We start with a 123-residue nanobody docked on a phosphoglycerate mutase family protein from bacteria. Everything below, poses and effects alike, is computed by comparing how a structure prediction model judges each interface; nothing is measured, and whether any of these designs really binds is unknown.

Target sequence: MIHVYFIRHGQTQWNCERRLQGRTDIPLNEAGRQQISAYQLPSNLSSLRWFHSPLLRAQQTAELLCVDAQTEMALIEMSWGEWEGKTLQQLRSQDPCYFAKQEALGLDLKPQNAESPRLVAARVSTWVESLAIDNEEHYIGCVSHKGVIRAIYALATNWNMLGKAQHKMDYHCAQHFCFDRGRWSIVELNIPL

Starting nanobody: QVQLVESGGGLVQAGGSLRLSCTASGRTISDFNTAWFRQAPGKERDRVSAIYADDGWTWYHDSVKGRFTISRDNAKNTVYLQMNSLKPEDTAVYYCAAIGLTSPSSGYRKIYWGQGTQVTVSS

Here is the predicted structure of the unmutated complex.
């Protein structure tokens, strides 16, 4: 059984511009640095073994959290492929039929040269499973992205990403999940930082 | 490996000033993001201020903003915390922390801690 605390990276300029980032390596902006620096991790979280996405915004976030952390490729954001750098408004206006078709796929949404949320959840699950050697409880921290956290949430709630999510996640908080025998479950959402 | 040694703590009356020093050895302090933390008795360790390696960006917790100043002297391999207008609630052990890669090509980021220096502010 592995307990996973997720923290989303701080704000970037592309968050302010509503642009899909994916694998594009945008750094934290000033507000993002302030956001993460204001967090005061309790000792039970700050003392964990931490991992972070290889993307710069996640690296910077881990540094600002002041935790021991190592790079983990499985935590990289969902690739948005050809949609990276565009806003949802631009995509909807450029090709509304294709955009609507993609939205209807939910967990299997996959623009050209992108990943689907299902593929994201699969690679994170495979990595977390590789950390489980025995039946003992293990606790880790992960600095990652909204696309990753939402994909894990979808698995934990049996949600196909169509319709309204059962819970509202606050991405200024930590999200606590558990992985046990190939299955994700929610332990506690929206832990204050 | 980097080693951090804090100094400059002590007893001071409210309204007074102290300057804390954090001197690094083994590696260059400018290769690390550096932060000051403090821990009052029975409380969690809280971040007070930070200075970034890359661009010298500084951050202050709201409780110390305008009273505390972090700075770095690369020639002395030292980070300072100038503490002015001290209050009894500033009483804590102050820790220096350096955050950076274990080597230039490493994927591991480590936080290195000093041993702490006591600051006591009497009313």
């Amino acid at each position: 059984m592995i307990h996973v605390y997720f923290i989303r990276h701080g704000q970037t300029q592309w968050n302010c511009e509503r642009r899909l980032q994916g694998r594009t390596d945008i750094p934290l902006n000033e507000a993002g640095r302030q956001q993460i620096s204001a967090y005061q991790l309790p000792s039970n979280l700050s003392s964990l073994r931490w991992f972070h996405s290889p993307l710069l915004r996640a690296q910077q976030t881990a540094e600002l959290l002041c935790v021991d952390a190592q790079t983990e490729m499985a935590l990289i954001e969902m690739s948005w492929g050809e949609w990276e750098g565009k806003t949802l408004q631009q995509l909807r206006s450029q090709d509304p039929c294709y955009f609507a078709k993609q939205e209807a796929l939910g967990l299997d949404l996959k623009p050209q040269n992108a990943e689907s949320p299902r593929l994201v959840a699969a690679r994170v699950s495979t990595w977390v499973e590789s950390l489980a050697i025995d039946n003992e409880e293990h606790y880790i921290g992960c600095v990652s992205h909204k696309g990753v956290i939402r994909a894990i949430y979808a698995l934990a709630t049996n949600w196909n990403m169509l319709g309204k999510a059962q819970h509202k996640m606050d991405y200024h908080c930590a999200q606590h999940f558990c992985f046990d025998r190939g299955r994700w479950s929610i332990v506690e959402l929206n832990i204050p930082l | 490996q980097v080693q951090l040694v804090e100094s400059g703590g002590g007893l001071v009356q409210a309204g007074g000033s102290l300057r804390l020093s954090c001197t690094a050895s083994g590696r260059t302090i400018s290769d690390f993001n550096t932060a000051w933390f403090r821990q009052a008795p029975g409380k969690e360790r809280d971040r007070v201020s930070a200075i970034y390696a890359d661009d010298g960006w500084t951050w202050y917790h709201d409780s110390v903003k305008g009273r505390f100043t972090i700075s770095r002297d690369n020639a002395k391999n030292t980070v300072y915390l100038q503490m002015n207008s001290l209050k009894p609630e500033d009483t804590a052990v102050y820790y220096c922390a350096a955050i950076g890669l274990t080597s230039p090509s490493s994927g591991y980021r480590k936080i290195y801690w000093g041993q702490g220096t006591q600051v006591t502010v009497s009313s």

Numbering runs straight along each chain, not by an antibody scheme. The nanobody leans on one face of the target with two of its variable loops, CDR2 and CDR3, and part of its framework. In CDR2, Asp55 forms a salt bridge with target Arg33, Trp57 lies on target Glu30, Arg33 and Gln34, and Trp59 reaches Gln34, Ser37 and Ala38. CDR3 runs along target residues Cys66 to Gln70, where Arg109 pairs with Glu63. From the framework, Arg47 hydrogen-bonds to the target's backbone and Glu44 to Ser43. At each step, substitutions are made on the best design so far, the incumbent.

Rate W57R + R109S: helps, hurts, or neutral? Hurts, and badly, by prediction. Trp57 gives up an aromatic surface and a hydrogen bond to target Glu30. Arg109, in CDR3, gives up its salt bridge with Glu63 and its hydrogen bond to His52. The model finds no reliable pose for the variant, so the new contacts can't be read. Serine probably offers too little here, having neither charge nor bulk. The incumbent stays.

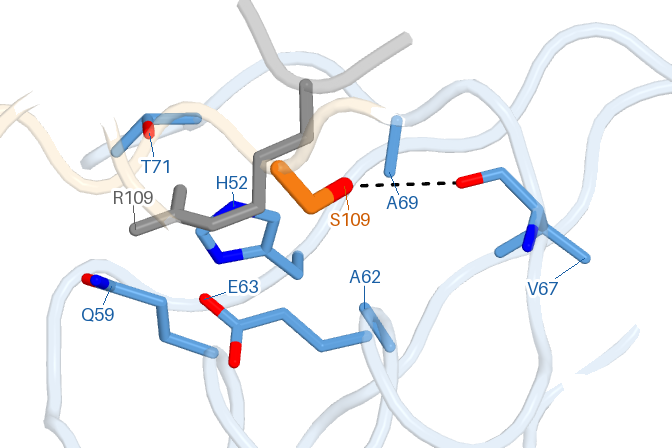
R109S in close-up, with the old side chain in gray, the new one in orange and target residues including His52, Gln59 and Glu63 in blue. In every panel, a dashed line is a polar contact in that particular model; a bond that most other predictions lack is treated as absent in the text.

Does D55L + R109N reduce binding to the target? Yes, the predicted loss is large. Asp55 had been paired with target Arg33, and Arg109 with Glu63. Leucine and asparagine are both uncharged, so neither can rebuild its salt bridge, a likely part of the problem. Again the modelled pose is unreliable, and the two effects can't be separated. The incumbent stands.

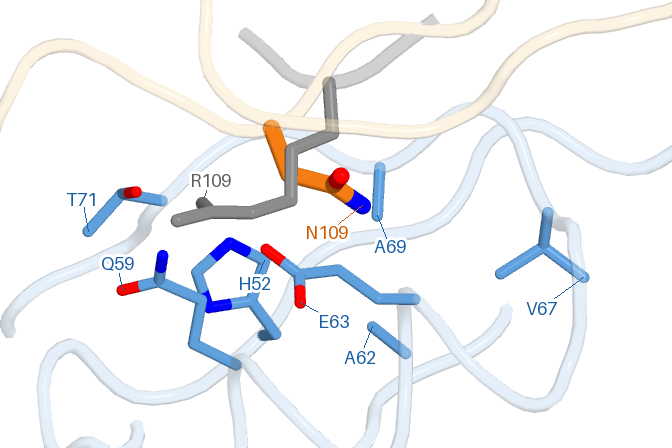
R109N in close-up, beside target His52, Gln59, Glu63 and Ala69.

Before I put W57N + R109Y on the order sheet, tell me: does it hurt binding to the target? Yes, predicted binding suffers badly. Asparagine is much smaller than the tryptophan that covered target Glu30, Arg33 and Gln34, so that surface is probably left exposed. Tyrosine replaces the arginine that held Glu63 and His52. No trustworthy pose emerges to show what either newcomer does, and the incumbent is kept.

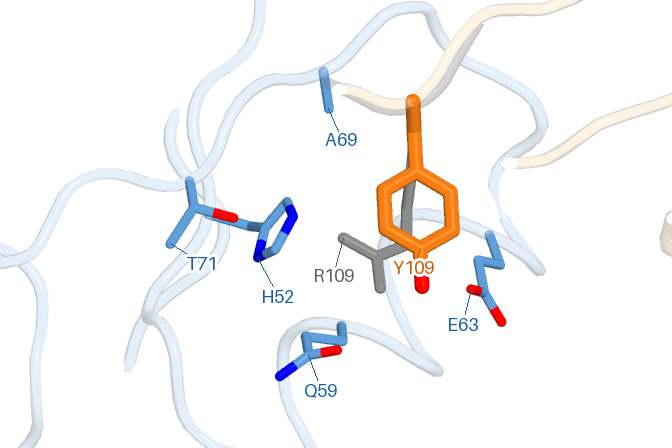
R109Y in close-up, laid onto the earlier design's pose, near target His52, Gln59, Glu63 and Thr71.

So if I introduce D55T + I99V, does binding go down? Yes, it is predicted to drop, though less steeply than in the steps so far. Thr55 makes no lasting contact with the target, whereas Asp55 had its salt bridge with Arg33; a neutral side chain can't replace that attraction. In CDR3, Val99 still rests on target Cys66, as Ile99 did. Framework Arg47 loses its own packing on Cys66. The lost charge is the likelier culprit, but the pair isn't split. No change to the incumbent.

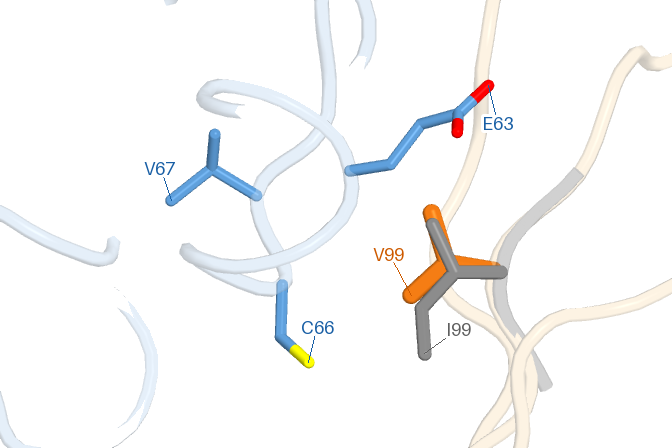
I99V in close-up, with target Glu63, Cys66 and Val67.

I need a binder at least as good as the incumbent. Does the Y52W + G107N variant clear that bar? Yes, and it is predicted to surpass it. In CDR2, Tyr52 touched only target Leu64; Trp52 spreads over Gln60, Glu63 and Leu64, perhaps because its aromatic surface is larger. In CDR3, position 107 goes from a glancing touch to a backbone-to-backbone hydrogen bond with Thr71. Some framework contacts disappear, including Glu44's hydrogen bond to Ser43. Credit can't be divided, but both substitutions carry forward.

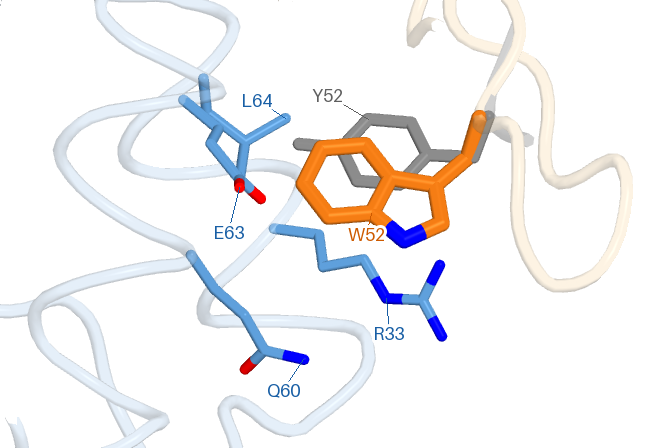
Y52W in close-up, with target Arg33, Gln60, Glu63 and Leu64.

Rate D55Q + I99V: helps, hurts, or neutral? Hurts, the model predicts. Gln55 is polar but uncharged, and it finds no steady partner where Asp55 held target Arg33. Val99 does well enough, touching both Glu63 and Cys66. Trp57 loses its hydrogen bond to Glu30, while Glu44 and Arg47 regain hydrogen bonds. Those gains evidently don't make up the difference; the missing negative charge is the probable reason. The incumbent remains.

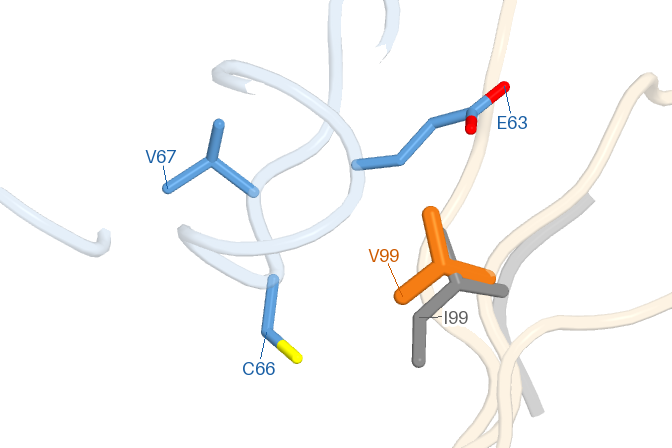
I99V in close-up on the newer incumbent, with target Glu63, Cys66 and Val67.

Does I99V + I111T reduce binding to the target? No, it is predicted to increase it. Val99 packs on target Glu63 as well as Cys66. At the far end of CDR3, Ile111 had packed on Cys66 and Val67. Thr111 keeps the Cys66 contact and the backbone hydrogen bond to Asp68, and its side chain adds hydrogen bonds to the backbone of Cys66 and Val67. Threonine's hydroxyl makes that possible, which may help, though the two substitutions aren't tested apart. Both are now in the incumbent.

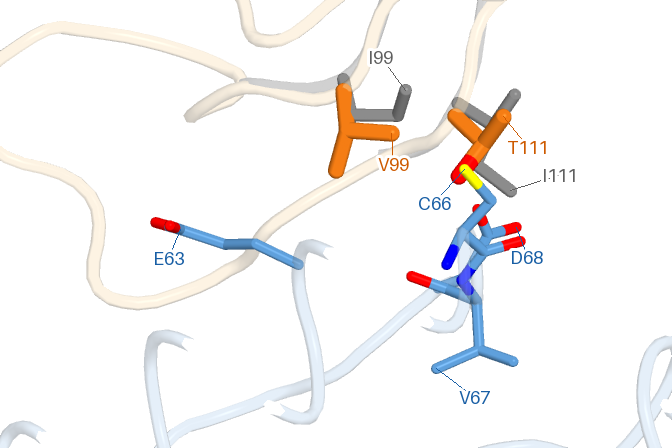
I99V + I111T in close-up, with target Glu63, Cys66, Val67 and Asp68.

Before I put V99I + K110Y on the order sheet, tell me: does it hurt binding to the target? Yes, predicted binding suffers heavily. Val99 had been sitting on target Glu63 and Cys66, while Lys110, also in CDR3, only grazed Asp68. Tyrosine removes a positive charge close to that aspartate, which may matter. The variant's pose is too uncertain to say more, or to tell the two apart. The incumbent holds.

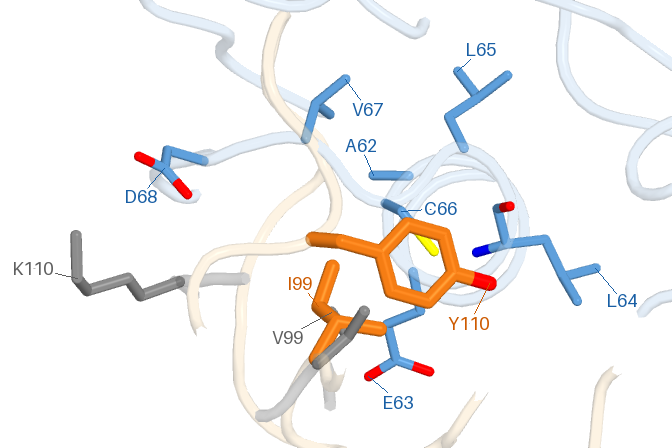
V99I + K110Y in close-up, laid onto the earlier design's pose, near target Glu63, Cys66 and Asp68.

So if I introduce D55S + T111I, does binding go down? Yes, and the predicted drop is large. Ser55 has no charge to offer target Arg33 and makes no steady contact. Ile111 keeps its packing on Cys66 and its backbone hydrogen bond to Asp68, but loses the side-chain hydrogen bonds threonine made to the backbone of Cys66 and Val67. Losing the salt bridge probably contributes; how much belongs to each position stays open. The incumbent is unchanged.

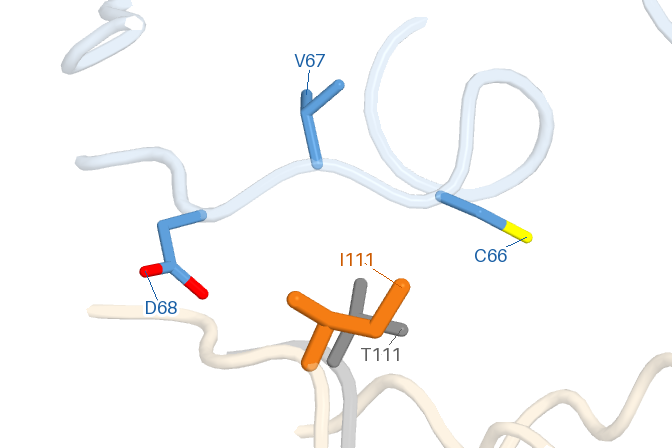
T111I in close-up, with target Cys66, Val67 and Asp68.

I need a binder at least as good as the incumbent. Does the D55S + Y108V variant clear that bar? No, it is predicted to fall far short. The Asp55 salt bridge with target Arg33 goes again. In CDR3, Tyr108 had covered Asp68, Ala69 and Gln70; Val108, smaller and not aromatic, keeps only Gln70. Lys110 moves onto Asp68, without rescuing the design. Less coverage at 108 may add to the damage, but the pair hides its share. The incumbent stays put.

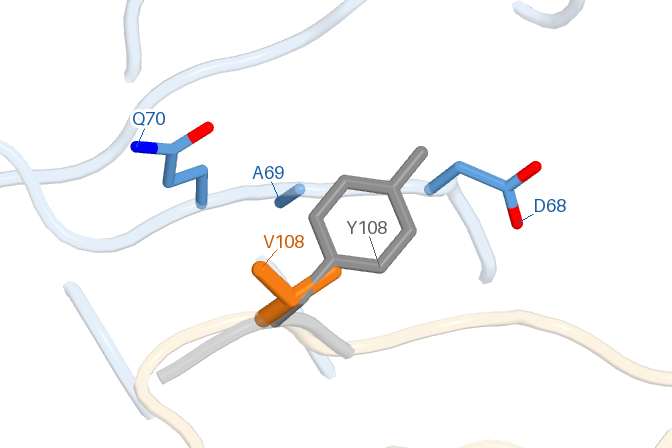
Y108V in close-up, with target Asp68, Ala69 and Gln70.

Rate T34V + L101R: helps, hurts, or neutral? Helps, by prediction. The contacts don't really explain why. Position 34, in CDR1, has no steady contact with the target before or after. In CDR3, Leu101 had none either, and Arg101 merely brushes Gln59. Nearby, Asn107 now packs on Thr71, a modest gain. Both substitutions join the incumbent.

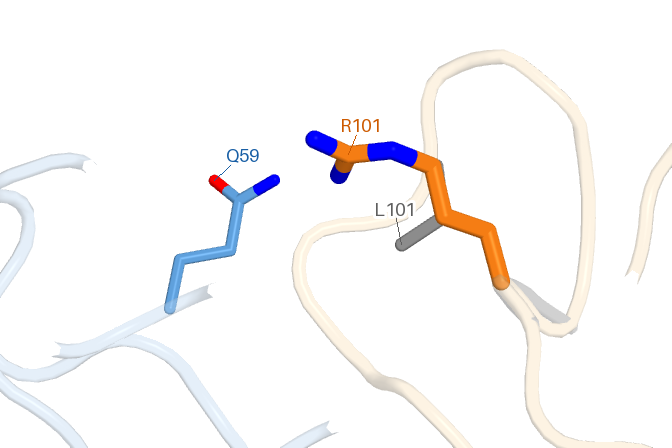
L101R in close-up, with target Gln59.

Does D55F + V99I reduce binding to the target? Yes, by a wide margin in the prediction. Phenylalanine is large and uncharged, so it can't pair with target Arg33 as Asp55 does, a probable cause. Val99's contacts with Glu63 and Cys66 can't be compared with isoleucine's, because the model doesn't settle on a dependable pose. The incumbent goes on unchanged.

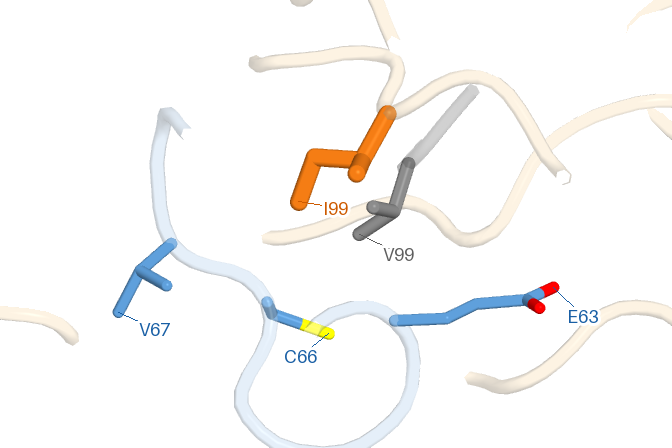
V99I in close-up, with target Glu63, Cys66 and Val67.

Before I put A35L + Y108R on the order sheet, tell me: does it hurt binding to the target? Yes, predicted binding suffers. Leu35, in CDR1, actually gains packing on target Cys66, which alanine barely reached. Arg108 keeps Gln70 but loses Ala69, and it brings a positive charge close to the target's own Arg49. Repulsion between the two is a plausible reason. Asn107 also loses its packing on Thr71, and Thr111 one of its hydrogen bonds. The incumbent is retained.

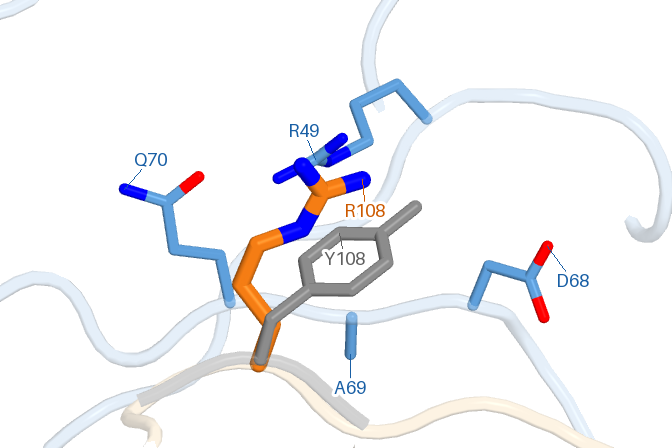
Y108R in close-up, with target Arg49, Asp68, Ala69 and Gln70.

So if I introduce D55T + Y108L, does binding go down? Yes, a long way, according to the model. Thr55 leaves target Arg33 without its charged partner, the likeliest single reason. Leu108 still packs on Gln70 but no longer on Ala69. Arg47 loses a hydrogen bond to the backbone of Ser37, and Asn107 its packing on Thr71. The incumbent keeps its place.

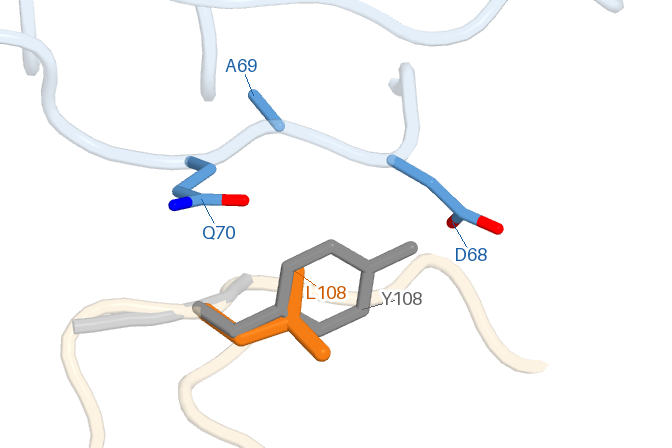
Y108L in close-up, with target Asp68, Ala69 and Gln70.

I need a binder at least as good as the incumbent. Does the Y108N + T111L variant clear that bar? Yes, it is predicted to match it, about level. That is hard to read from the contacts, which mostly thin out. Asn108 only skims target Ala69 and Gln70. Leu111 packs on Cys66 and Val67 and keeps the backbone hydrogen bond to Asp68, but can't make threonine's side-chain hydrogen bonds. Greasy packing may offset some of that loss. With no gain, neither substitution is adopted.

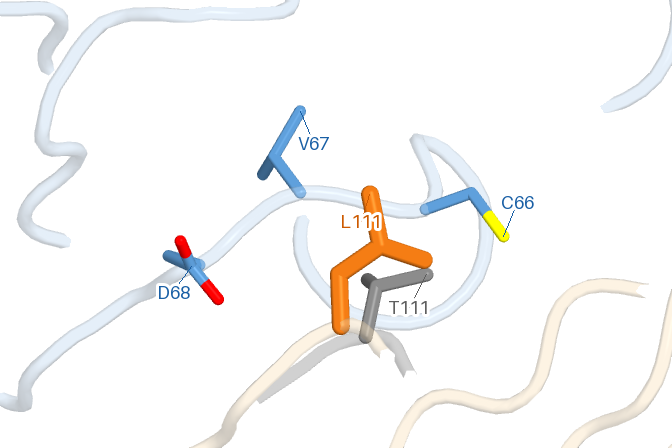
T111L in close-up, with target Cys66, Val67 and Asp68.

Rate W52V + R109L: helps, hurts, or neutral? Helps, the model predicts. Val52 barely meets target Arg33 and Leu64, far less than Trp52 did. Leu109 gives up arginine's salt bridge with Glu63 and hydrogen bonds to His52 and Gln59, but packs on Ala62, Glu63 and Ala69 and keeps the backbone hydrogen bond with Ala69. Elsewhere, Asp54 forms a salt bridge with Arg33, and Arg101 now hydrogen-bonds to His52 and Thr71. Those new polar contacts may repay what is lost. Both substitutions are kept.

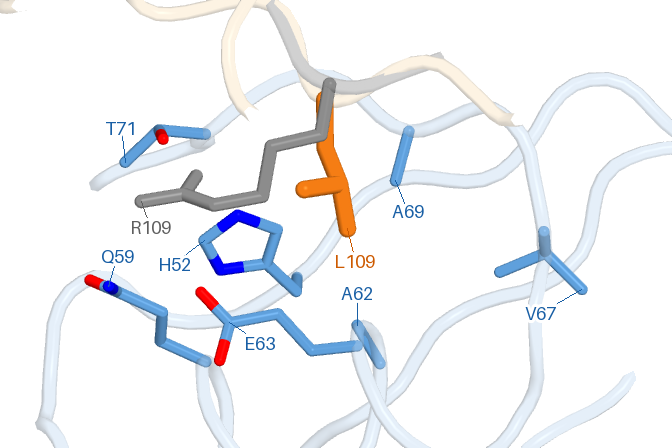
R109L in close-up, with target His52, Gln59, Ala62, Glu63 and Ala69.

That last incumbent is the best design overall, predicted to be far better than the start. It carries T34V, Y52V, I99V, L101R, G107N, R109L and I111T.

Final nanobody: QVQLVESGGGLVQAGGSLRLSCTASGRTISDFNVAWFRQAPGKERDRVSAIVADDGWTWYHDSVKGRFTISRDNAKNTVYLQMNSLKPEDTAVYYCAAVGRTSPSSNYLKTYWGQGTQVTVSS

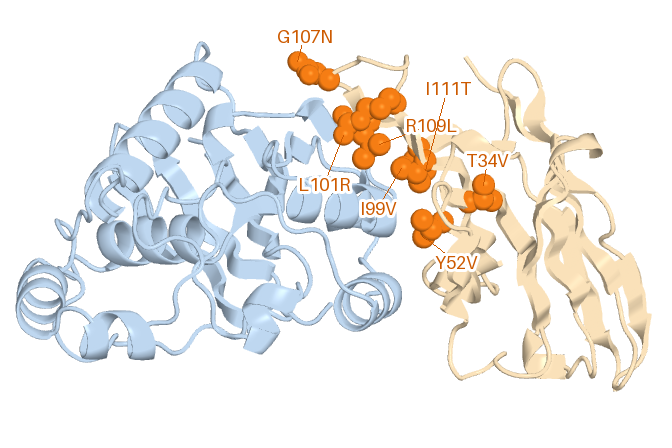
The whole final complex, target in pale blue and nanobody in pale orange, with side chains that differ from the start shown as orange spheres.

What does this target want from a binder? The predictions favor a negative charge facing target Arg33. Asp55 supplies it, and leucine, threonine, glutamine, serine and phenylalanine all do worse there, though always alongside another substitution. Trp57 and Trp59 cover the neighboring helix; arginine and asparagine at 57 appear only in failing pairs.

Along Cys66 to Thr71, the predictions favor a close-fitting CDR3: compact, greasy Val99 near Cys66, Thr111 hydrogen-bonding to the backbone, Asn107 beside Thr71, and Lys110 in a salt bridge with Asp68. Leucine at 111 may also be tolerated. Tyr108 is worth keeping, since valine, leucine and arginine there all come with losses, although asparagine sits in a pair that breaks even. At 109, leucine's greasy packing works in the one pair tried, while serine, asparagine and tyrosine appear only in poor ones. Arg101 can then serve His52 and Thr71.

Best avoided, on these predictions, are neutral side chains at 55, a positive charge at 108 near target Arg49, and small polar ones at 109. Position 52 remains unsettled: tryptophan and valine each arrive in a winning pair.